# Antibody replacements at the surface of an Arthrobacter DUF1918 protein

The target was a DUF1918 domain-containing protein from Arthrobacter: MPSASTSPCRTNAPARRVRHISSIHRGDYVEARSGDHVYYRGEVRDTAPGLATLWLNDEESGMHTAVSTEDFTIWRTQR

The starting antibody Fv, with its heavy chain (HC) and light chain (LC) each numbered sequentially, was: VH: EVTLKESGPALVKPTQTLTLTCTFSGFPSSTDKAIFGWIRQPPGKALEWLANILLRNRKHYNPSLKNRLTISKDTSKNQVVLTMTNMDPVDTATYYCARIEEYGFNVWGQGTMVTVSS VL: DIQMTQSPSSLSASVGDRVTITCLASEDIDGYLAWYQQKPGKAPKLLIYAADRLESGVPSRFSGSGSGTDYTLTISSLQPEDFATYYCQQYDDAFFTFGGGTKVEIK

Predicted structure:
């Protein structure tokens, strides 16, 4: 079931898979995917590698959202 | 406002199992996204991390204690429970539950003192 | 396990002094470090997260710095209410670890 997988009109730059949460920083723009489906997309607020968790501002919902990096693959992208 | 309160026995005998309950209140409706931990402190000594319960009920345990610890969460009761088996006098400590909202343990309970003695 | 070595174990200082506490990690923790203040008989209170970010409500005289393995908590002008024990804690690894603590005494 797609959510916000369609790219915005401003860019379609390719997303790059991030394998280690420690390489993600506050301000990075990411997608959280399960399979090919994008569940969350937005700017990273904080990360906690020891909790396998990042927090982002989800573009679609407008919500501050906690995302498990063990349940989703994380992809760095452009706004 | 989020608050946490630990409850459980003040005194346990060696070899007994300790069960501690952390009751949380003021928590938003999406409690399945909360991260909690347990930390202890022997009298006059440093803080020692015990366990975390993460998103989707993933769990991490202090490896020096992992065979003795079990953490669980029941969001219908607003509770996080720690069980520690085979208690010993060296386990005498104040036990804290704490919550991570986004970074670090930013909300702590008052702590509960547990004495392990014959 | 990532060991956290905190120094000094205790110190005494006068009101108004600059106080520096160090925390050394046994491996690179990439800035995933928190500082806590604990007063006698009380639960710890989060001061700093992500090595240098002040928790809400914490006075600006507290600051954190460092990277890699070397981290520092600084109190720029010590106040009487800063008498406490301070702990660092890493959250880079799944197995959290605290430093041994630094007791700060006011002369």
């Amino acid at each position: 079931m797609p959510s916000a997988s369609t790219s915005p009109c401003r860019t379609n730059a390719p997303a790059r898979r991030v394998r280690h949460i420690s390489s993600i920083h506050r301000g990075d723009y990411v997608e959280a995917r399960s399979g090919d489906h994008v569940y969350y997309r937005g700017e990273v607020r904080d990360t906690a590698p020891g909790l396998a968790t990042l927090w982002l501002n989800d573009e679609e919902s407008g919500m501050h959202t906690a995302v498990s990096t063990e349940d989703f693959t994380i992809w760095r992208t452009q706004r | 406002e989020v608050t946490l309160k630990e409850s459980g026995p003040a005194l346990v005998k060696p070899t007994q199992t300790l069960t501690l309950t952390c009751t949380f209140s003021g928590f938003p409706s999406s409690t399945d996204k909360a991260i909690f931990g347990w930390i202890r402190q022997p009298p006059g000594k440093a803080l020692e991390w015990l366990a975390n319960i993460l998103l989707r009920n993933r769990k991490h345990y202090n490896p020096s204690l992992k065979n003795r610890l079990t953490i669980s969460k029941d969001t219908s009761k607003n509770q996080v429970v720690l069980t520690m088996t085979n208690m010993d006098p060296v386990d005498t400590a104040t036990y804290y539950c704490a919550r991570i909202e986004e970074y670090g343990f930013n909300v702590w309970g008052q702590g509960t003192m547990v004495t392990v003695s014959s | 396990d990532i060991q956290m070595t905190q120094s000094p174990s205790s110190l005494s200082a006068s009101v108004g002094d600059r106080v520096t506490i160090t925390c050394l990690a046994s491996e690179d923790i990439d800035g995933y470090l928190a500082w806590y203040q604990q007063k006698p008989g009380k639960a710890p209170k989060l001061l700093i997260y992500a090595a240098d970010r002040l928790e809400s409500g914490v006075p600006s005289r507290f600051s954190g710095s460092g990277s890699g393995t070397d981290y520092t908590l600084t109190i720029s002008s010590l106040q009487p209410e800063d008498f406490a024990t301070y702990y660092c804690q890493q959250y880079d690894d799944a197995f959290f670890t605290f430093g041994g603590g630094t007791k700060v005494e006011i002369k």

Every structure and outcome that follows was predicted by computer, and none was measured in an experiment.

## 1. LC Y91F

We began in CDR-L3 with LC Y91F. The tyrosine rested against target Ala48 and shared a backbone hydrogen bond with target Gly50.

Predicted affinity fell, so the starting design stayed. Phenylalanine kept both interactions, which left the loss unexplained by the contacts, although the missing hydroxyl evidently mattered to the prediction.

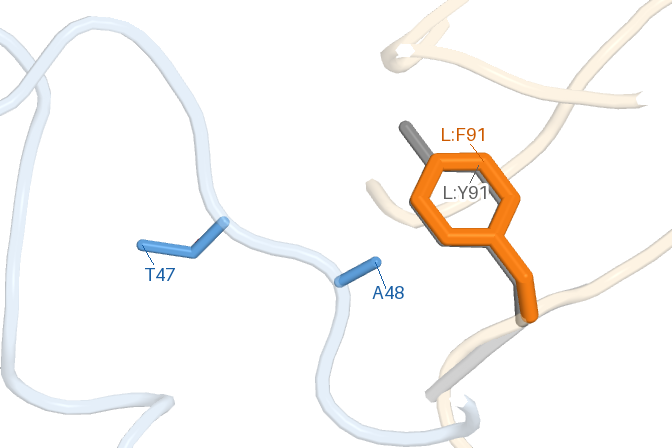
LC Y91F is shown with the old side chain in gray, the new one in orange, and target Thr47 and Ala48 in blue. Here and below, any dashes link polar atoms that lie close in one sampled model; the description keeps to bonds found in a majority of the models.

## 2. HC K33M + HC Y103H + LC Y32N

Before these replacements, HC Lys33 grazed target Tyr40, Thr65 and Ala66, and HC Tyr103 brushed target Asp46. LC Tyr32 lay against target Ser22, Thr47 and Pro49, hydrogen bonding to the threonine.

The combination was predicted to be neutral and was not kept. HC Met33 packed against target Ala66 and HC His103 hydrogen bonded to target Asp46, while LC Asn32 retained only target Pro49. Gains on one chain may have offset losses on the other.

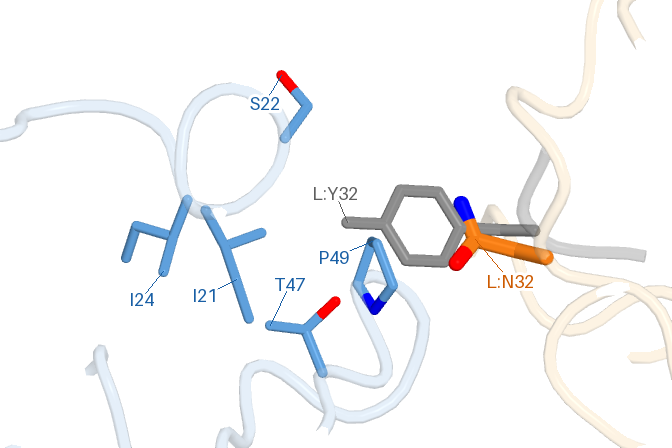
LC Y32N is shown with target Ser22, Thr47 and Pro49.

## 3. HC K33Q

Next came HC K33Q alone, replacing the CDR-H1 lysine that only skimmed target Tyr40, Thr65 and Ala66.

This variant was a better predicted binder and became the best design so far. Glutamine settled against target Ala66 and hydrogen bonded to its backbone. A neutral amide probably suited this exposed stretch of strand better than a long, charged side chain.

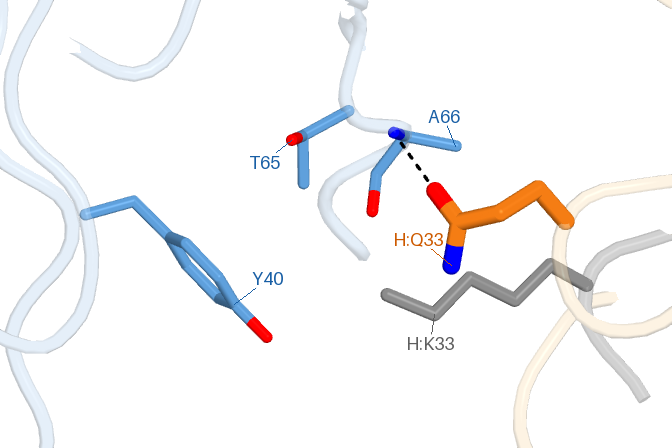
HC K33Q appears beside target Tyr40, Thr65 and Ala66.

## 4. LC D92Y

LC D92Y replaced a CDR-L3 aspartate whose backbone hydrogen bonded to that of target Gly50.

Predicted affinity hardly moved, and the variant was set aside. The bond survived, as main-chain bonds often do when a side chain changes. The ring also met target Pro49, apparently to little effect.

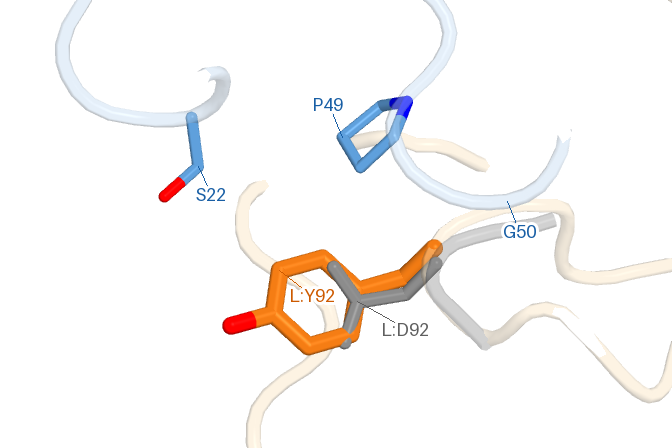
LC D92Y is drawn with target Ser22, Pro49 and Gly50.

## 5. HC L54V + LC Y32S + LC R53E

This variant altered three loops. HC Leu54 in CDR-H2 touched target Leu51, LC Tyr32 in CDR-L1 covered target Ser22, Thr47 and Pro49, and LC Arg53 in CDR-L2 lay against the like-charged target Arg26.

Predicted affinity fell sharply, and the variant was dropped. It could not be placed reliably on the target, so its contacts were unknown. Shrinking two packing residues may have outweighed any relief of charge repulsion.

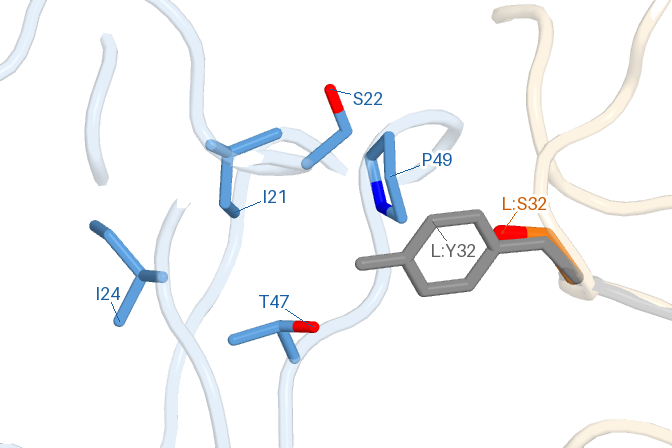
LC Y32S, laid onto the earlier design's pose, is shown with target Ser22, Thr47 and Pro49.

## 6. LC Y49R + LC Y91I + LC A94Q

Here the framework residue LC Tyr49 had lightly touched target Arg26 and Asp46. LC Tyr91 had engaged target Ala48 and Gly50, and LC Ala94 had just reached that glycine.

The set was predicted to be deleterious and was discarded. LC Arg49 and LC Arg53 both formed salt bridges with target Asp46, and LC Gln94 stayed peripheral. LC Ile91, however, lost the tyrosine's packing and backbone bond, a plausible cause given how sensitive that position was in variant 1.

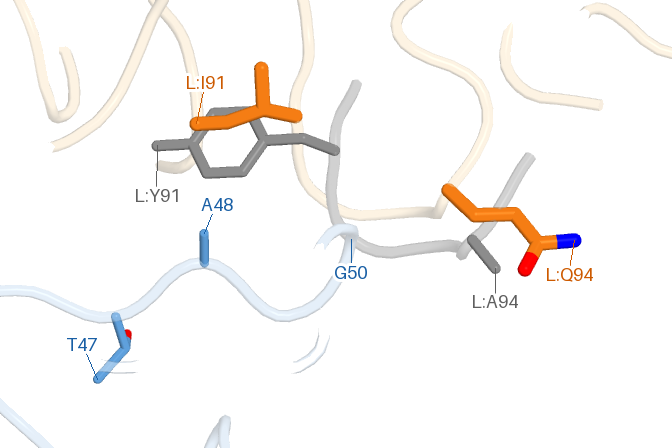
LC Y91I + LC A94Q is shown with target Thr47, Ala48 and Gly50.

## 7. HC H60R + HC E101S + LC D92Y

All three outgoing residues made hydrogen bonds: HC His60 and LC Asp92 to the backbone of target Gly50, and HC Glu101, through its own backbone, to target Trp55.

Together the replacements were predicted to strengthen binding, and all were carried forward. HC Arg60 formed a salt bridge with target Glu70, and LC Tyr92 added contact with target Pro49. Meanwhile HC Ser101 lost the backbone bond, HC Arg56 its salt bridge to target Asp71, and LC Tyr32 its packing against target Ser22.

Because LC D92Y alone had been neutral, the new charge pair from CDR-H2 was an attractive explanation, but no variant isolated it.

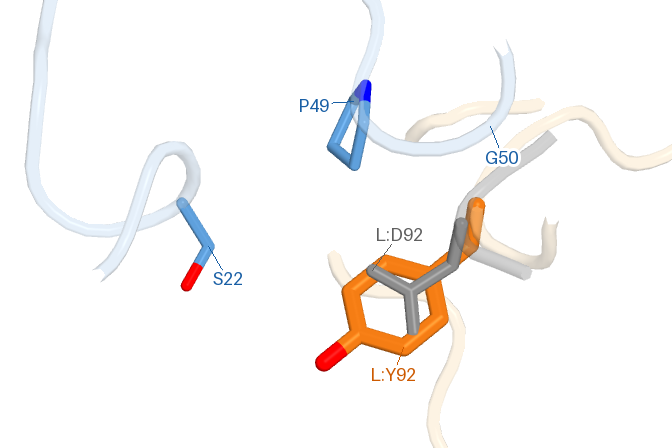
LC D92Y appears beside target Ser22, Pro49 and Gly50.

## 8. HC S30P + HC K59E + LC D93S

These replacements lay at the margins. HC Ser30 and HC Lys59 had no lasting contact with the target, and LC Asp93 only brushed target Gly50.

They were predicted to be tolerated, without gain, and were not kept. The new residues were equally uninvolved, which probably explained why even a charge reversal mattered so little.

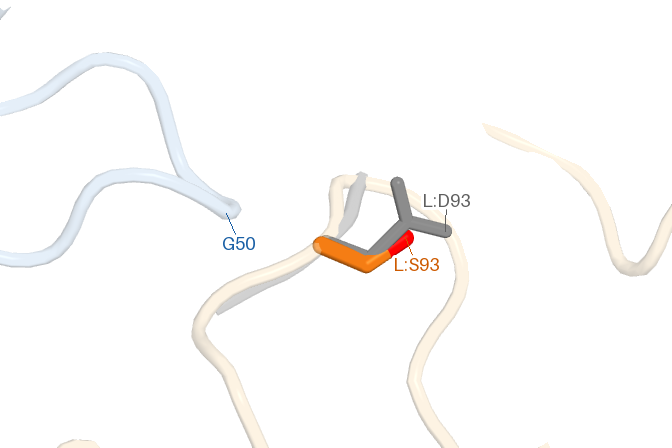
LC D93S is shown near target Gly50.

## 9. HC S101I + HC E102F + LC Y49N

In CDR-H3, HC Ser101 grazed target Trp55, while HC Glu102 sat against target Asp46, Trp55 and His64, hydrogen bonding to the histidine. LC Tyr49 just reached target Asp46.

Replacing all three gave a poorer predicted binder, which was dropped. HC Phe102 still met target Trp55 and His64 but lacked the hydrogen bond, and the other two new residues made no steady contact. Target Asp46 gained packing from HC Tyr103 and a salt bridge from LC Arg53, which apparently did not make up for the losses.

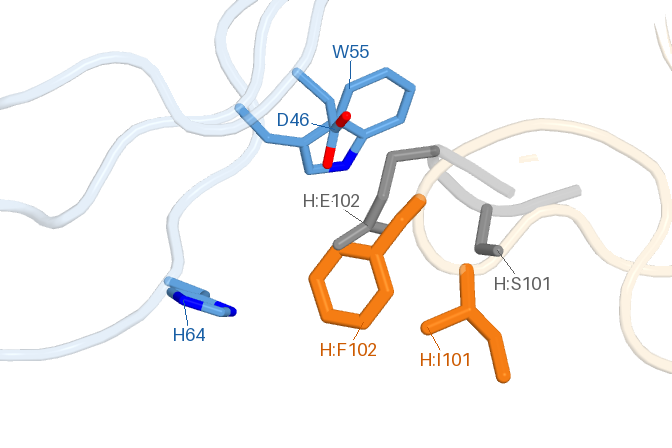
HC E102F + HC S101I is drawn with target Asp46, Trp55 and His64.

## 10. HC L54W + HC R58N + LC R53D

Going into this variant, HC Leu54 touched target Leu51, HC Arg58 formed salt bridges with target Glu70 and Asp71, and LC Arg53 faced target Arg26.

The combination was predicted to be severely damaging and was rejected. Yet it made new bonds: HC Trp54 to the backbone of target Leu51, LC Asp53 to target Arg26, and HC Arg56 to target Asp71. Against that, HC Asn58 offered only a hydrogen bond to target Glu70, and HC Ile35 left target Thr53. The lost salt bridges, crowding by tryptophan, or both could have been responsible.

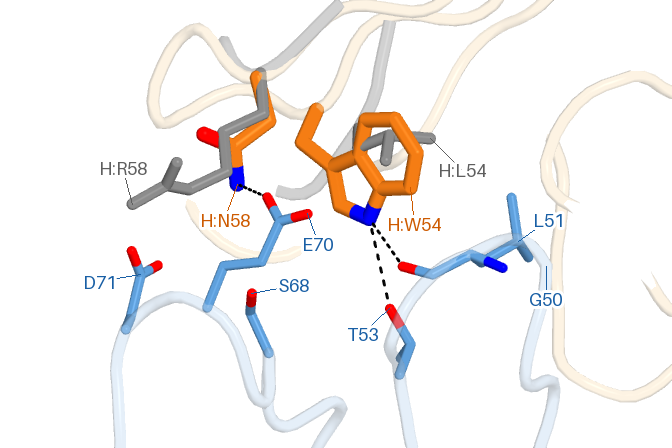
HC R58N + HC L54W is shown with target Leu51, Thr53, Glu70 and Asp71.

## 11. LC D93S

LC D93S then came alone, replacing the CDR-L3 aspartate that skimmed target Gly50.

It was predicted to be neutral, and the best design so far was unchanged. Serine made the same faint contact, suggesting that the charge here contributed little.

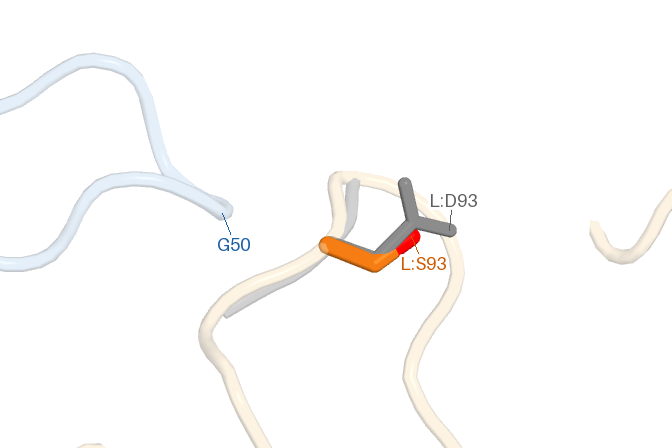
LC D93S appears next to target Gly50.

## 12. HC Q33K + HC E102D + LC D93S

HC Gln33 had held the backbone of target Ala66, HC Glu102 had lain against target Asp46, Trp55 and His64, and LC Asp93 had brushed target Gly50.

With these replaced, predicted affinity fell, and the variant was not kept. HC Asp102 retained its neighbors and added a hydrogen bond to target Trp55, but HC Lys33 lost its hold on target Ala66. Variants 3 and 11 pointed to that reversion as the likeliest cause, despite some contacts regained elsewhere.

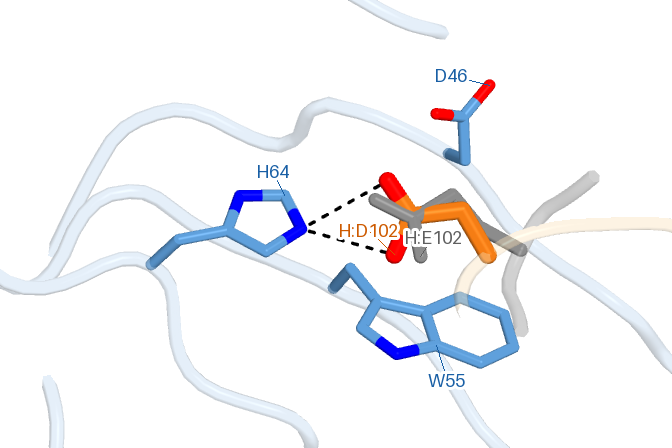
HC E102D is shown with target Asp46, Trp55 and His64.

## 13. HC L54D + HC R56K + LC D30E

Before this variant, HC Leu54 lay against target Leu51 and HC Arg56 against target Asp71, while LC Asp30 grazed target Ser22.

The replacements were predicted to weaken binding greatly and were discarded. HC Lys56 gained a salt bridge to target Asp71, and LC Glu30 a hydrogen bond to target Ser22. But HC Asp54 scarcely reached target Leu51, HC Ile35 lost target Thr53, and HC Leu55 lost target Ala66 and Val67. A charge in this hydrophobic patch probably loosened the packing around it.

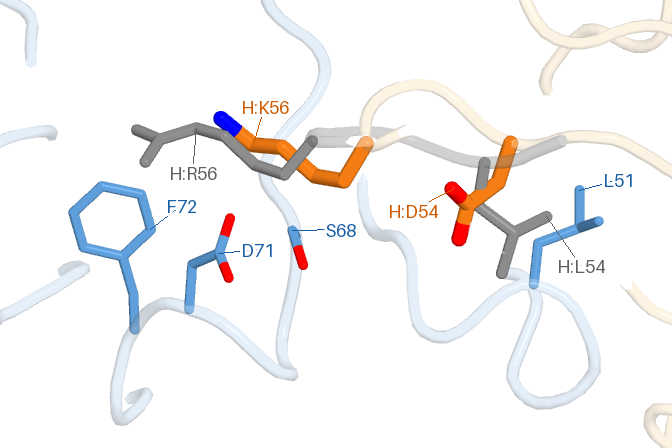
HC R56K + HC L54D is drawn with target Leu51, Ser68, Asp71 and Phe72.

## 14. LC Y32T

LC Y32T removed the tyrosine that hydrogen bonded to target Thr47 and leaned on target Pro49.

This single replacement was predicted to be deleterious, so tyrosine stayed. Threonine lost the bond and hardly reached the proline, though LC Asp30 and LC Tyr92 picked up other contacts. It was probably too short to stand in for a ring tipped with a hydroxyl.

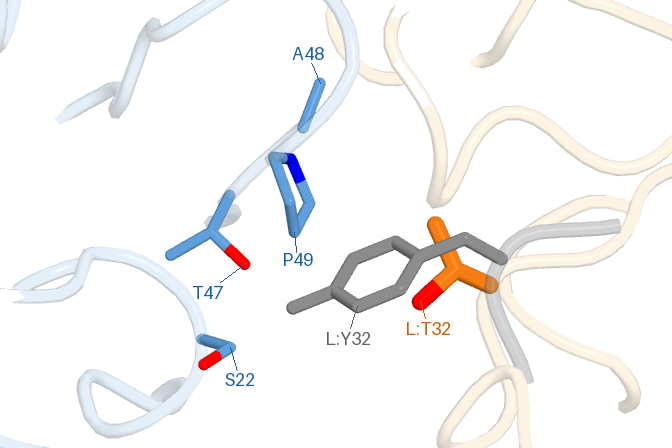
LC Y32T appears with target Ser22, Thr47, Ala48 and Pro49.

## 15. HC R56Y + HC I100A + LC D93S

Here HC Arg56 had rested on target Asp71 and HC Ile100 on target Leu51, with LC Asp93 at the edge of target Gly50.

Predicted affinity rose, making this the best design so far. HC Tyr56 spread across target Ser68, Asp71 and Phe72, and HC Ala100 still touched target Leu51. HC Glu102 traded packing against target His64 for a hydrogen bond to target Trp55.

The broader aromatic contact may have helped, as may the extra room in CDR-H3. LC D93S, neutral alone, was probably a passenger.

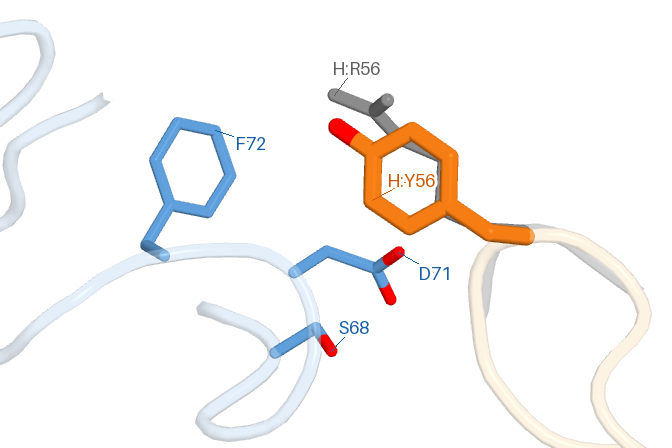
HC R56Y is shown with target Ser68, Asp71 and Phe72.

## 16. HC Q33Y + HC E102L + LC Y32R

Each residue replaced here made hydrogen bonds: HC Gln33 to target Ala66, HC Glu102 to target Trp55 and His64, and LC Tyr32 to target Thr47.

The variant was a poorer predicted binder and went no further. LC Arg32 preserved its bond, but HC Tyr33 only grazed target Ala66, and HC Leu102 merely packed against target Trp55. LC Tyr91 also slipped off target Ala48, and LC Arg53 off target Arg26. The cost may have been shared among these losses.

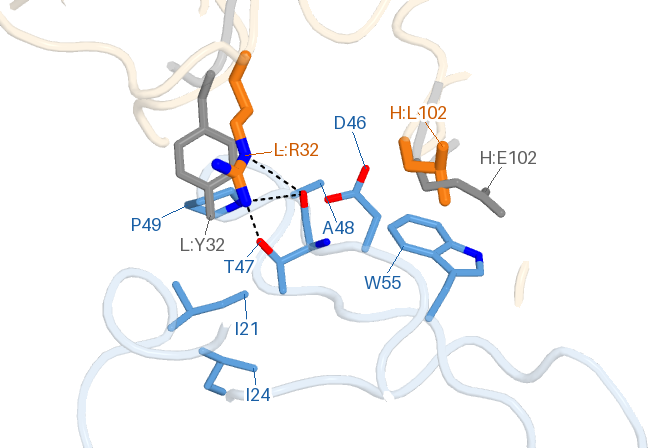
HC E102L + LC Y32R is drawn with target Asp46, Thr47, Pro49 and Trp55.

## 17. HC I35M + HC R60N + HC E102F

HC Ile35 had touched target Leu51 and Thr53, HC Arg60 had paired with target Glu70, and HC Glu102 had bonded to target Trp55 and His64 beside the like-charged target Asp46.

The replacements were predicted to be neutral overall and were not adopted. HC Asn60 lost the salt bridge, but HC Met35 extended to target Trp55, and HC Phe102 covered target Asp46, Trp55 and His64. Added packing and less repulsion may have balanced the lost polar bonds.

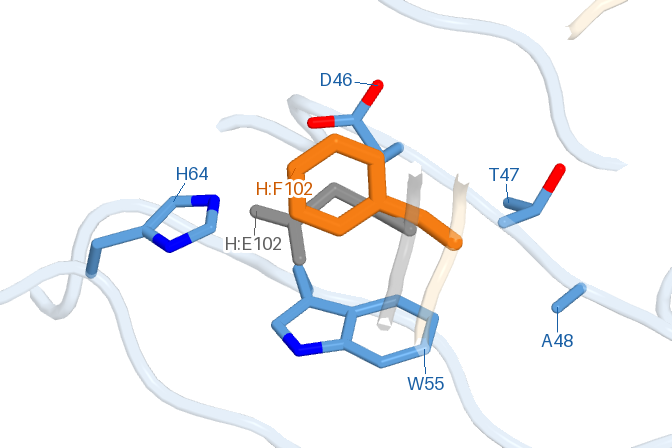
HC E102F appears with target Asp46, Trp55 and His64.

## The final design and what this target wanted

Variant 15 was the best overall, and a far better predicted binder than the start. It carried HC K33Q + HC R56Y + HC H60R + HC I100A + HC E101S + LC D92Y + LC D93S.

Its sequence was: VH: EVTLKESGPALVKPTQTLTLTCTFSGFPSSTDQAIFGWIRQPPGKALEWLANILLYNRKRYNPSLKNRLTISKDTSKNQVVLTMTNMDPVDTATYYCARASEYGFNVWGQGTMVTVSS VL: DIQMTQSPSSLSASVGDRVTITCLASEDIDGYLAWYQQKPGKAPKLLIYAADRLESGVPSRFSGSGSGTDYTLTISSLQPEDFATYYCQQYYSAFFTFGGGTKVEIK

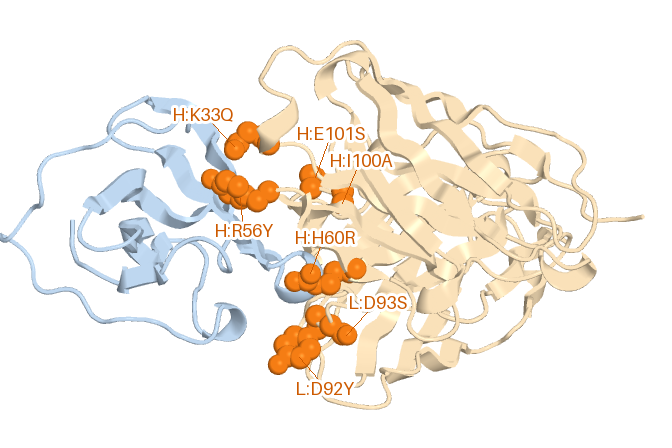
The whole final complex shows the target in pale blue, the binder in pale orange, and the side chains that differ from the start as orange spheres.

The predictions favored a hydrophobic center around target Leu51, formed by HC Ile35, HC Leu54, HC Ala100 and LC Phe96, with HC Leu55 along target Ala66 to Ser68. Every large loss included a replacement of HC Leu54, whether smaller, bulkier or charged, although always alongside other changes.

Single replacements gave the clearest preferences: glutamine at HC 33 for the backbone of target Ala66, tyrosine at LC 32 for target Thr47 and Pro49, and tyrosine at LC 91 beside target Ala48. Combined replacements suggested arginines at HC 58 and HC 60 for the acidic patch of target Glu70 and Asp71, with tyrosine next to them at HC 56. Glutamate suited HC 102, though phenylalanine was tolerated in one combination, and LC 92 and LC 93 accepted the replacements tried.

The predictions argued against disturbing HC Leu54, trimming the tyrosines at LC 32 and LC 91, or trading central packing for new salt bridges at the edge.